Q: A proline set in a helix marks one end of the site on this target, a rhodanese domain-containing protein from Pezizomycotina.

The target sequence is MSASEQQPWYAAYPQPVTEAVYLPRSTVLEWFSSEDKIPGKHFVLVDLRRYDHEGGTIKTSINLPAQSMHPSIPTLYTLFLSAGVSTIVFYCGSSQGRGARAASWMQDYINEKGDKNMKSYALEWGIKGWVKEGGKLLEMIDGYEEEVWKKFA

The starting minibinder is MAYRFTLEELEDMEDLLDQVVEKLIRLGVGKDPEKRAALRQAKRDGVAEKYRRYEEQQREEAAR

In silico complex, binder last:
Amino acid sequence: MSASEQQPWYAAYPQPVTEAVYLPRSTVLEWFSSEDKIPGKHFVLVDLRRYDHEGGTIKTSINLPAQSMHPSIPTLYTLFLSAGVSTIVFYCGSSQGRGARAASWMQDYINEKGDKNMKSYALEWGIKGWVKEGGKLLEMIDGYEEEVWKKFA
Amino acid sequence: MAYRFTLEELEDMEDLLDQVVEKLIRLGVGKDPEKRAALRQAKRDGVAEKYRRYEEQQREEAAR
């Protein structure tokens, strides 16, 4: 039996309360040119794909499969806070499922801690949207494999 | 919200969190000794808390 015929991976966890806030890919692209926005220092990108991250990942992404995300949120918050990070951007293929849910869960925790500085976002249209835009965005993908993405064109 | 872990899940999580710490160091924290120490301690504390809850769960189950 395939895993796709089982309960959704998130069924054991509470529903998030905060609606996901999306960032456009152009905003994130601009950060890579900014002297004031350093990955791992001011912002982090979190790639939530597990076996579907073939074709590459956006430069500087931390890979943390969505299935492990919710139990790790308190620790991840402390890690990001200790690093000085105030902006977290989650993504998956399209960010309509895993990306949005992760962003909402993290923002719920940030709110619970009373932290007014840290913000959690989902990357609008995920890495599929990033690749479809093309151009300079493709230069920012580590391990880019065009063949993988052609089947979604 | 009391998520119940298997031992395998805890070990996988510890490995994943180690990778997160090392990535943060490479990307931004670099050689700052206070931030490196804080990151590694935060990871140890978070993992230790989850193992503590796992052990409590095991004691409760063994009490039959």

How do they meet?

A: All structures and outcomes here are computed, and none comes from an assay. The binder's first helix runs from that proline, the target's Pro71, across its Ile62, Leu79 and Phe80. The second helix lies alongside target residues 75 to 83.

Q: What happens to the binder with Met13 to Ile and Leu16 to Asp in the first helix, plus Arg40 to Asn in the second?

A: Predicted binding is stronger, and this mutant becomes the working design. Ile13 keeps the target's Pro71 and adds Ser68. Asp16 trades leucine's packing on target Leu64 and Pro65 for a hydrogen bond to Ser68, whose hydroxyl plausibly suits a carboxylate. Position 40 makes no lasting contact either way.

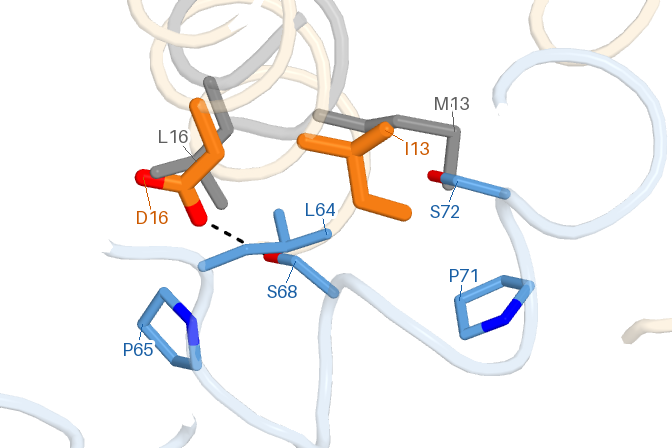
Leu16 to Asp and Met13 to Ile near target Pro65, Ser68 and Pro71, with old side chains gray, new ones orange and target residues blue. In every panel, a dashed line is a polar contact in that particular model; the description keeps to bonds found in a majority of the models.

Q: And Tyr3 to His in the opening loop, Lys23 to Arg in the first helix and Lys43 to Met in the second?

A: Predicted binding is weaker. His3 gives up the target's His70 and Pro71, keeping Tyr13 and adding Ala12. Arg23 retains target Thr60 and Ile62 and adds a hydrogen bond to Ser61's backbone. Position 43 stays peripheral. No cause stands out.

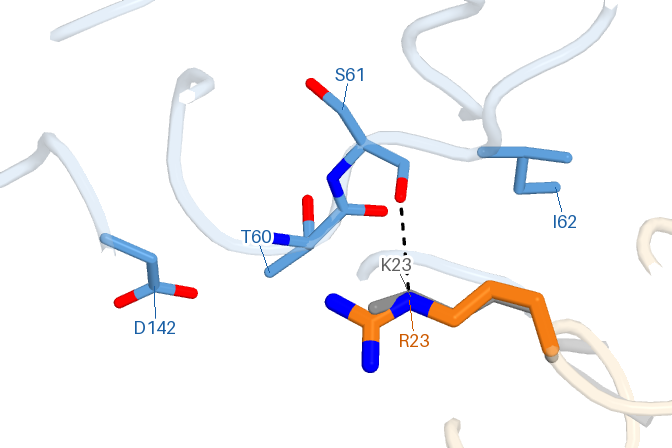
Lys23 to Arg beside target Thr60, Ser61 and Ile62.

Q: What about Ile13 to Val, with Leu39 to Val and Ala42 to Tyr in the second helix?

A: The set is predicted to be very damaging, leaving no reliable bound arrangement. The valines may reach the target's Pro71 and Leu79 less well, while tyrosine may crowd Thr78 and Leu79, where alanine fits.

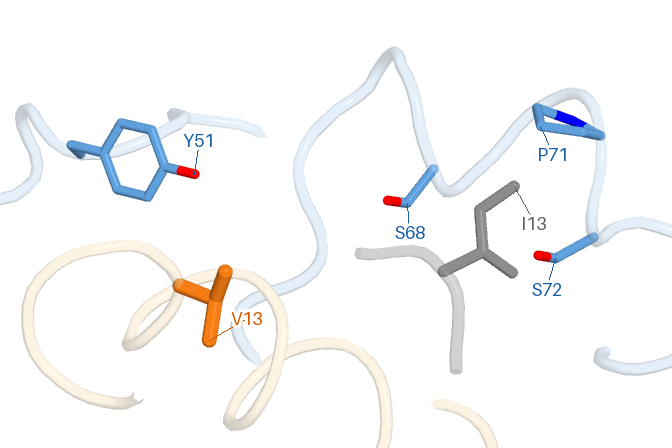
Ile13 to Val, overlaid on the earlier pose near target Ser68 and Pro71.

Q: Met1 to Val at the tip, Leu27 to Phe in the first helix and Gly46 to Tyr in the second?

A: Together they weaken predicted binding. Leu27 touches the target's loop residues Pro39, Gly40 and Thr60, but the rigid ring keeps only Thr60. Tyr46 hydrogen-bonds to the backbone of target Pro71, while the binder's Ile13 loses its contacts. Val1 stays clear.

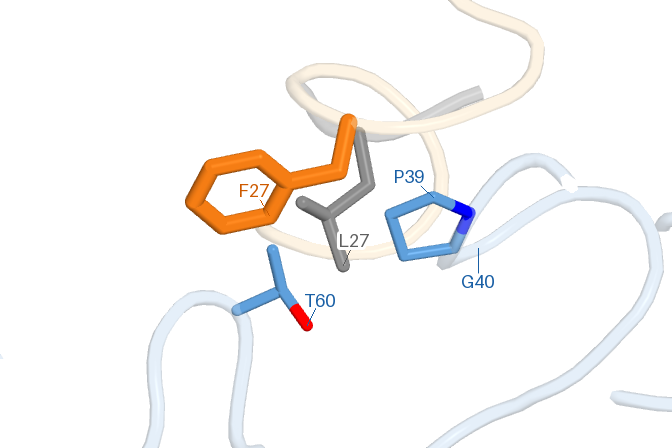
Leu27 to Phe beside target Pro39, Gly40 and Thr60.

Q: How about Leu24 to Asn in the first helix, Gly28 to Val in the following loop and Lys43 to His?

A: Predicted binding is far weaker, and the binder's placement is uncertain. Leu24 rests on the target's Ile62, Leu79 and Phe80, an oily patch probably ill suited to an amide. Valine may also strain the loop. Lys43 has little contact to lose.

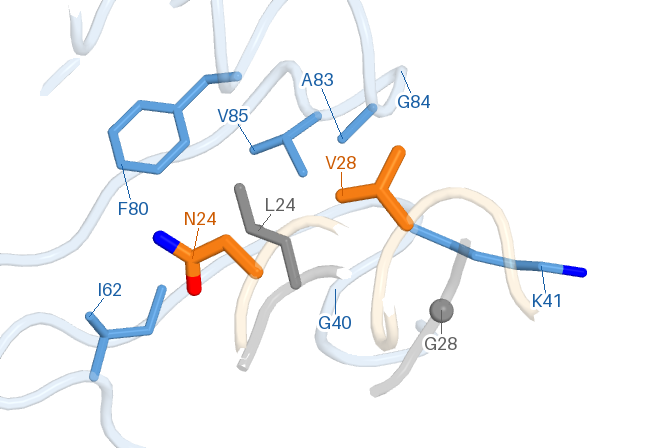
Leu24 to Asn and Gly28 to Val, overlaid on the earlier pose near target Gly40, Ile62 and Phe80.

Q: Ile13 to Gln, with Lys35 to Glu in the second helix and Lys43 to Met?

A: This is predicted to be severely damaging, with no dependable complex. Glutamine may replace isoleucine poorly against the target's Pro71. Both lysines only graze the target, though replacing them makes the binder more negative.

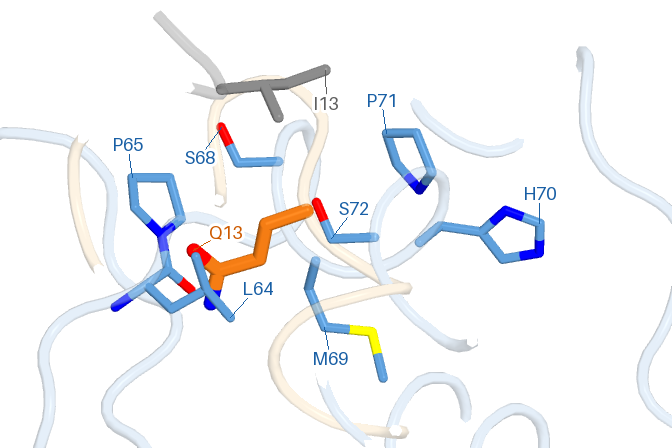
Ile13 to Gln, overlaid on the earlier pose near target Ser68 and Pro71.

Q: What of Tyr3 to His, Leu10 to Val in the first helix and Lys43 to Arg?

A: The combination is predicted to be advantageous and becomes the working design. His3 keeps only the target's Tyr13, Val10 makes no lasting contact and Arg43 remains peripheral, so they explain little directly. Elsewhere, the binder's Asp16 gains target Leu64 and Pro65, and its Lys50 switches its hydrogen bond from target Thr75 to Pro71's backbone.

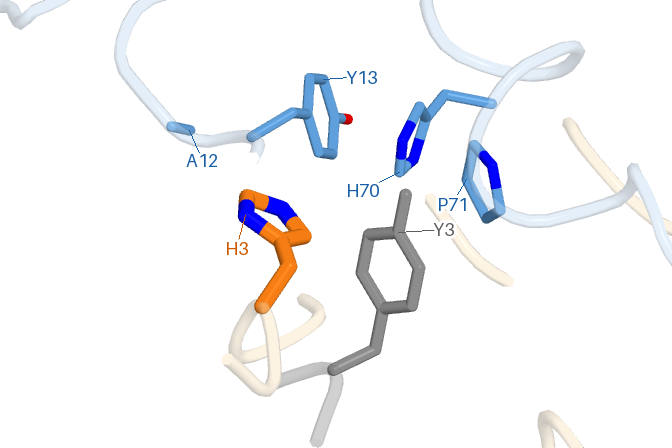
Tyr3 to His near target Tyr13, His70 and Pro71.

Q: Asp16 to Thr, Lys23 to Arg and Leu24 to Ile?

A: Predicted binding comes out weaker. Thr16 keeps only the target's Leu64, losing the Ser68 hydrogen bond. Ile24, branched nearer its backbone, holds target Phe80 but not Ile62 or Leu79. Arg23 again bonds to the backbone of target Ser61, apparently without compensating.

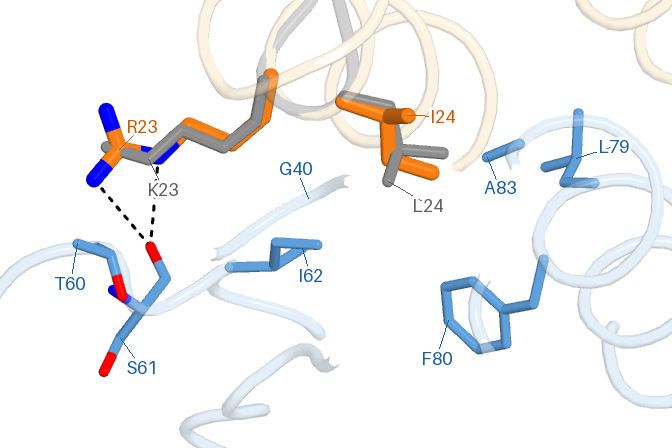
Leu24 to Ile and Lys23 to Arg near target Ser61, Ile62, Leu79 and Phe80.

Q: Asp16 to Glu, Lys35 to Glu and, in the second helix, Lys50 to Leu?

A: Much weaker binding is predicted, with no trustworthy placement. Glutamate may be too long for aspartate's fit against the target's Ser68, and leucine's side chain cannot hydrogen-bond to Pro71. Glu35, shared with another much weaker mutant, is also suspect.

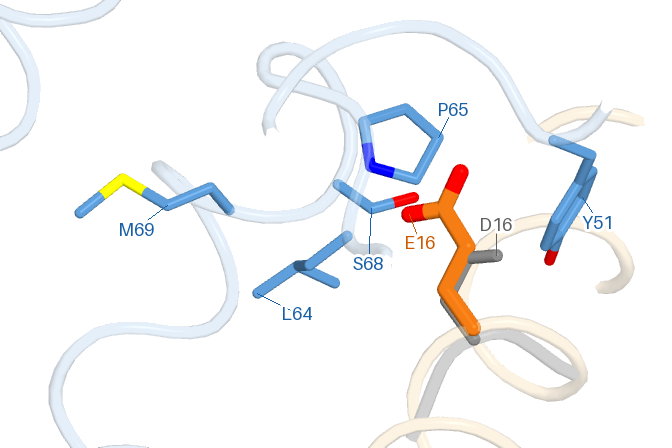
Asp16 to Glu, overlaid on the earlier pose near target Leu64, Pro65 and Ser68.

Q: Ile13 to His, Val20 to Phe in the first helix and Lys50 to Met?

A: These are predicted to be tolerated, with binding about level, so the working design stands. Val20 touches just the target's Ile62, whereas Phe20 also reaches Val46, Leu64, Leu76, Leu79 and Phe80. His13 hydrogen-bonds to the backbone of target Gln67, but both it and Met50 let go of Pro71. Gains and losses may cancel.

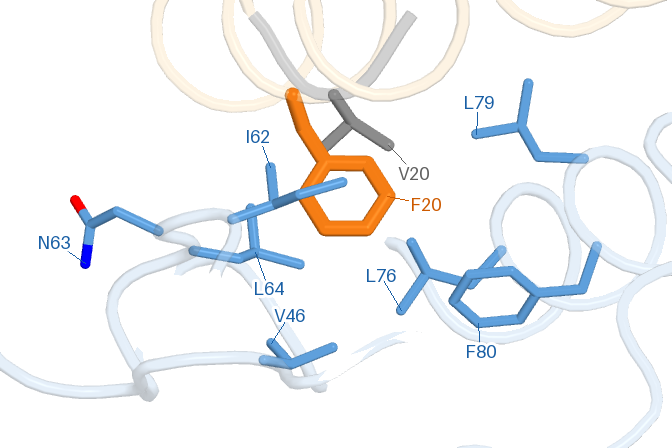
Val20 to Phe among target Val46, Ile62, Leu64, Leu76, Leu79 and Phe80.

Q: Val20 to Ile, Val29 to Trp in the connecting loop and Gly46 to Tyr?

A: Predicted binding is far weaker, and no convincing complex emerges. Since position 20 can hold phenylalanine, size seems likelier to matter for Trp29, replacing a valine against the target's Ala83, or Tyr46, near its Thr75.

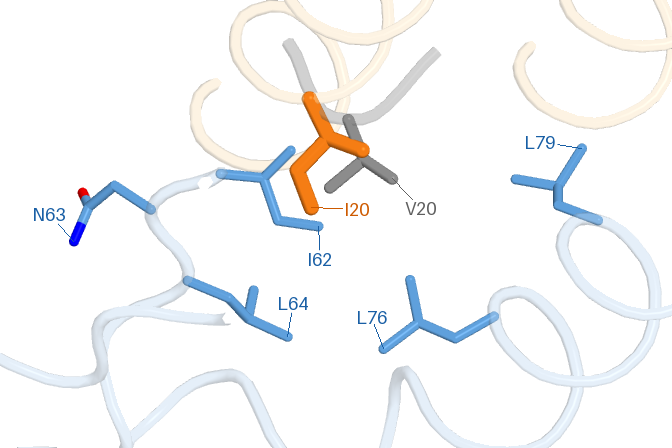
Val20 to Ile near target Ile62, Leu64, Leu76 and Leu79.

Q: Lys23 to Tyr, Leu24 to Met and Gly46 to Thr?

A: The trio is predicted to be highly damaging. Tyr23 adds the target's Gly40 and Val44 and bonds to Thr60's backbone, while Thr46 bonds to target Thr75. However, Met24 trades target Ile62 and Leu79 for Ala83, and the binder's Ile13 and Asp16 lose packing on target Ser68, suggesting a shifted helix.

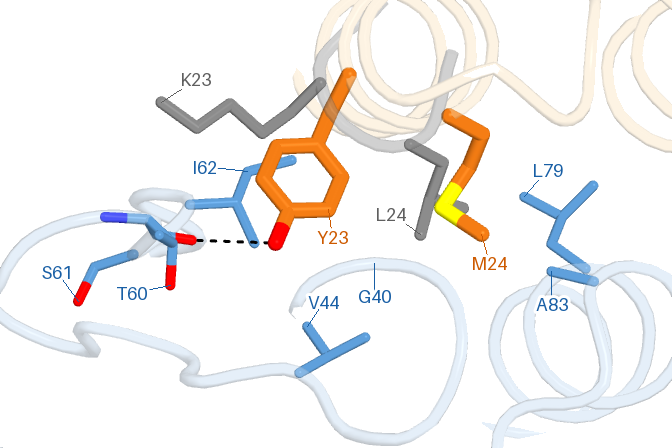
Leu24 to Met and Lys23 to Tyr near target Gly40, Thr60, Ile62 and Leu79.

Q: Leu27 to His, Lys35 to Gln and Lys50 to Tyr?

A: Predicted binding is much weaker despite new hydrogen bonds, from Gln35 to the backbone of target Ser82 and from Tyr50 to target Thr75. His27, like phenylalanine, loses the target's Pro39 and Gly40, and the binder's Ile13 again loses its contacts.

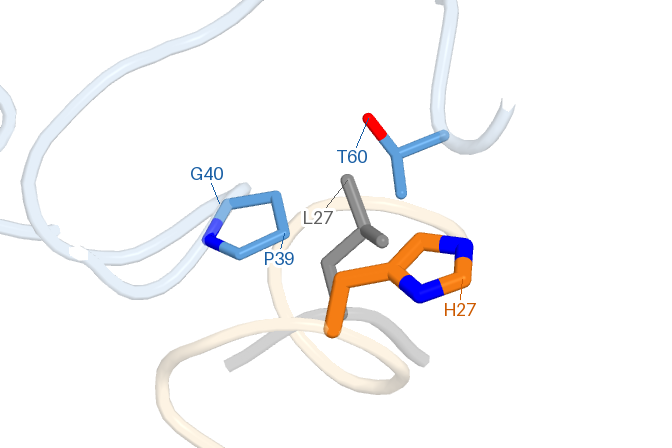
Leu27 to His beside target Pro39, Gly40 and Thr60.

Q: Asp15 to Ser in the first helix, Leu24 to Phe and Leu39 to Tyr?

A: They are predicted to be very damaging. Phe24 gains the target's Gly40, Val44 and Ala83 but loses Ile62, and Tyr39 extends from target Leu79 to Ser82 and Ala83. The rings may displace their neighbours, since the binder's Val20, Val21 and Val29 all lose their original contacts. Position 15 stays clear.

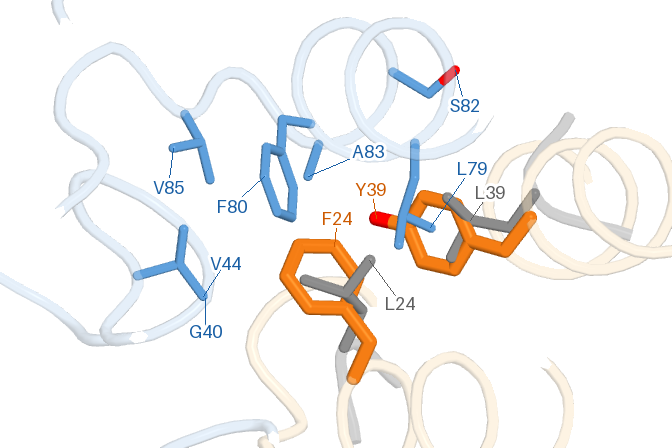
Leu24 to Phe and Leu39 to Tyr near target Val44, Leu79, Phe80 and Ala83.

Q: Asp16 to Met, Leu27 to His and Gly28 to Gln?

A: Far weaker binding is predicted, with no credible arrangement. Methionine removes the carboxylate that bonds to the target's Ser68, histidine may again fit poorly by its Pro39, and glutamine costs the binder's loop a flexible glycine.

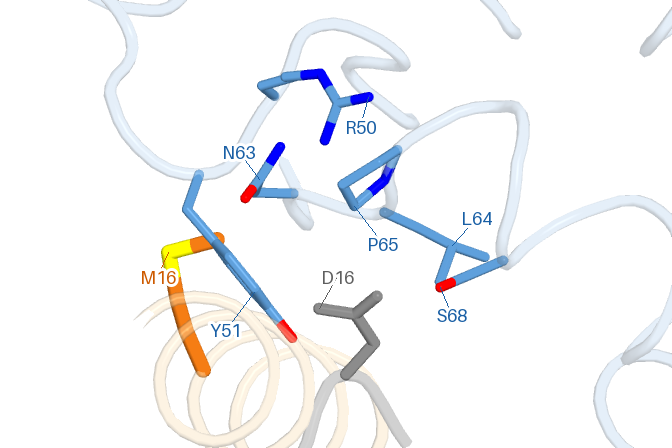
Asp16 to Met, overlaid on the earlier pose near target Leu64, Pro65 and Ser68.

Q: Asp12 to His, Gln19 to Tyr and Val20 to Ala, all in the first helix?

A: Predicted binding is essentially unchanged, and the working design stays. Ala20 only brushes the target's Ile62, but Tyr19, unlike glutamine, rests on it and hydrogen-bonds to the backbone of target Asn63, perhaps compensating. His12 makes no lasting contact.

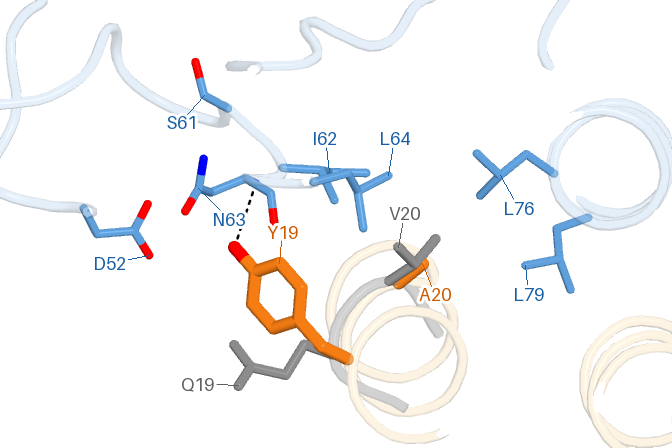
Val20 to Ala and Gln19 to Tyr near target Ile62, Asn63 and Leu64.

Q: Which design is best overall?

A: The working design, carrying His3, Val10, Ile13, Asp16, Asn40 and Arg43, has stronger predicted binding than the start and a confidently modelled interface.

Its sequence is MAHRFTLEEVEDIEDDLDQVVEKLIRLGVGKDPEKRAALNQARRDGVAEKYRRYEEQQREEAAR

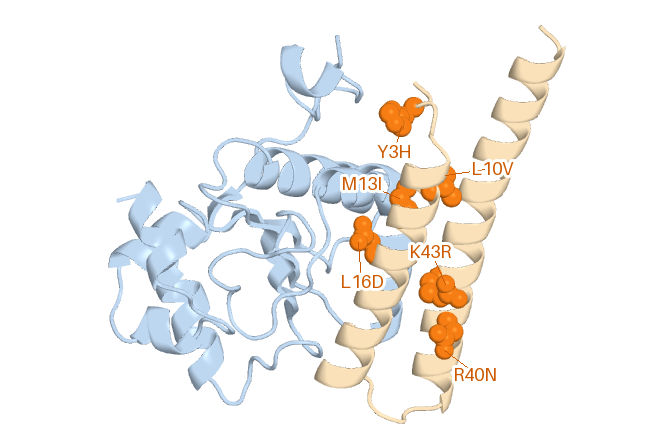
The final complex, with the target pale blue, the binder pale orange and side chains differing from the start as orange spheres.

Q: What does this target want from a binder?

A: Every mutant combines changes, so individual roles are inferences. The predictions favor leucine at binder position 24 against the target's Ile62, Leu79 and Phe80, and at 27 against its Pro39, Gly40 and Thr60. They favor a short carboxylate at 16 for target Ser68, with Ile13 and Lys50 meeting target Pro71, and modest nonpolar side chains at 29, 39 and 42 along target residues 78 to 83. Position 20 accepts alanine or phenylalanine given suitable accompanying changes.

The predictions argue against rings at 24 or 27, replacing Lys23 or Lys35, and adding side chains at Gly28 or Gly46. Extra hydrogen bonds do not appear to make up for lost packing along the first helix.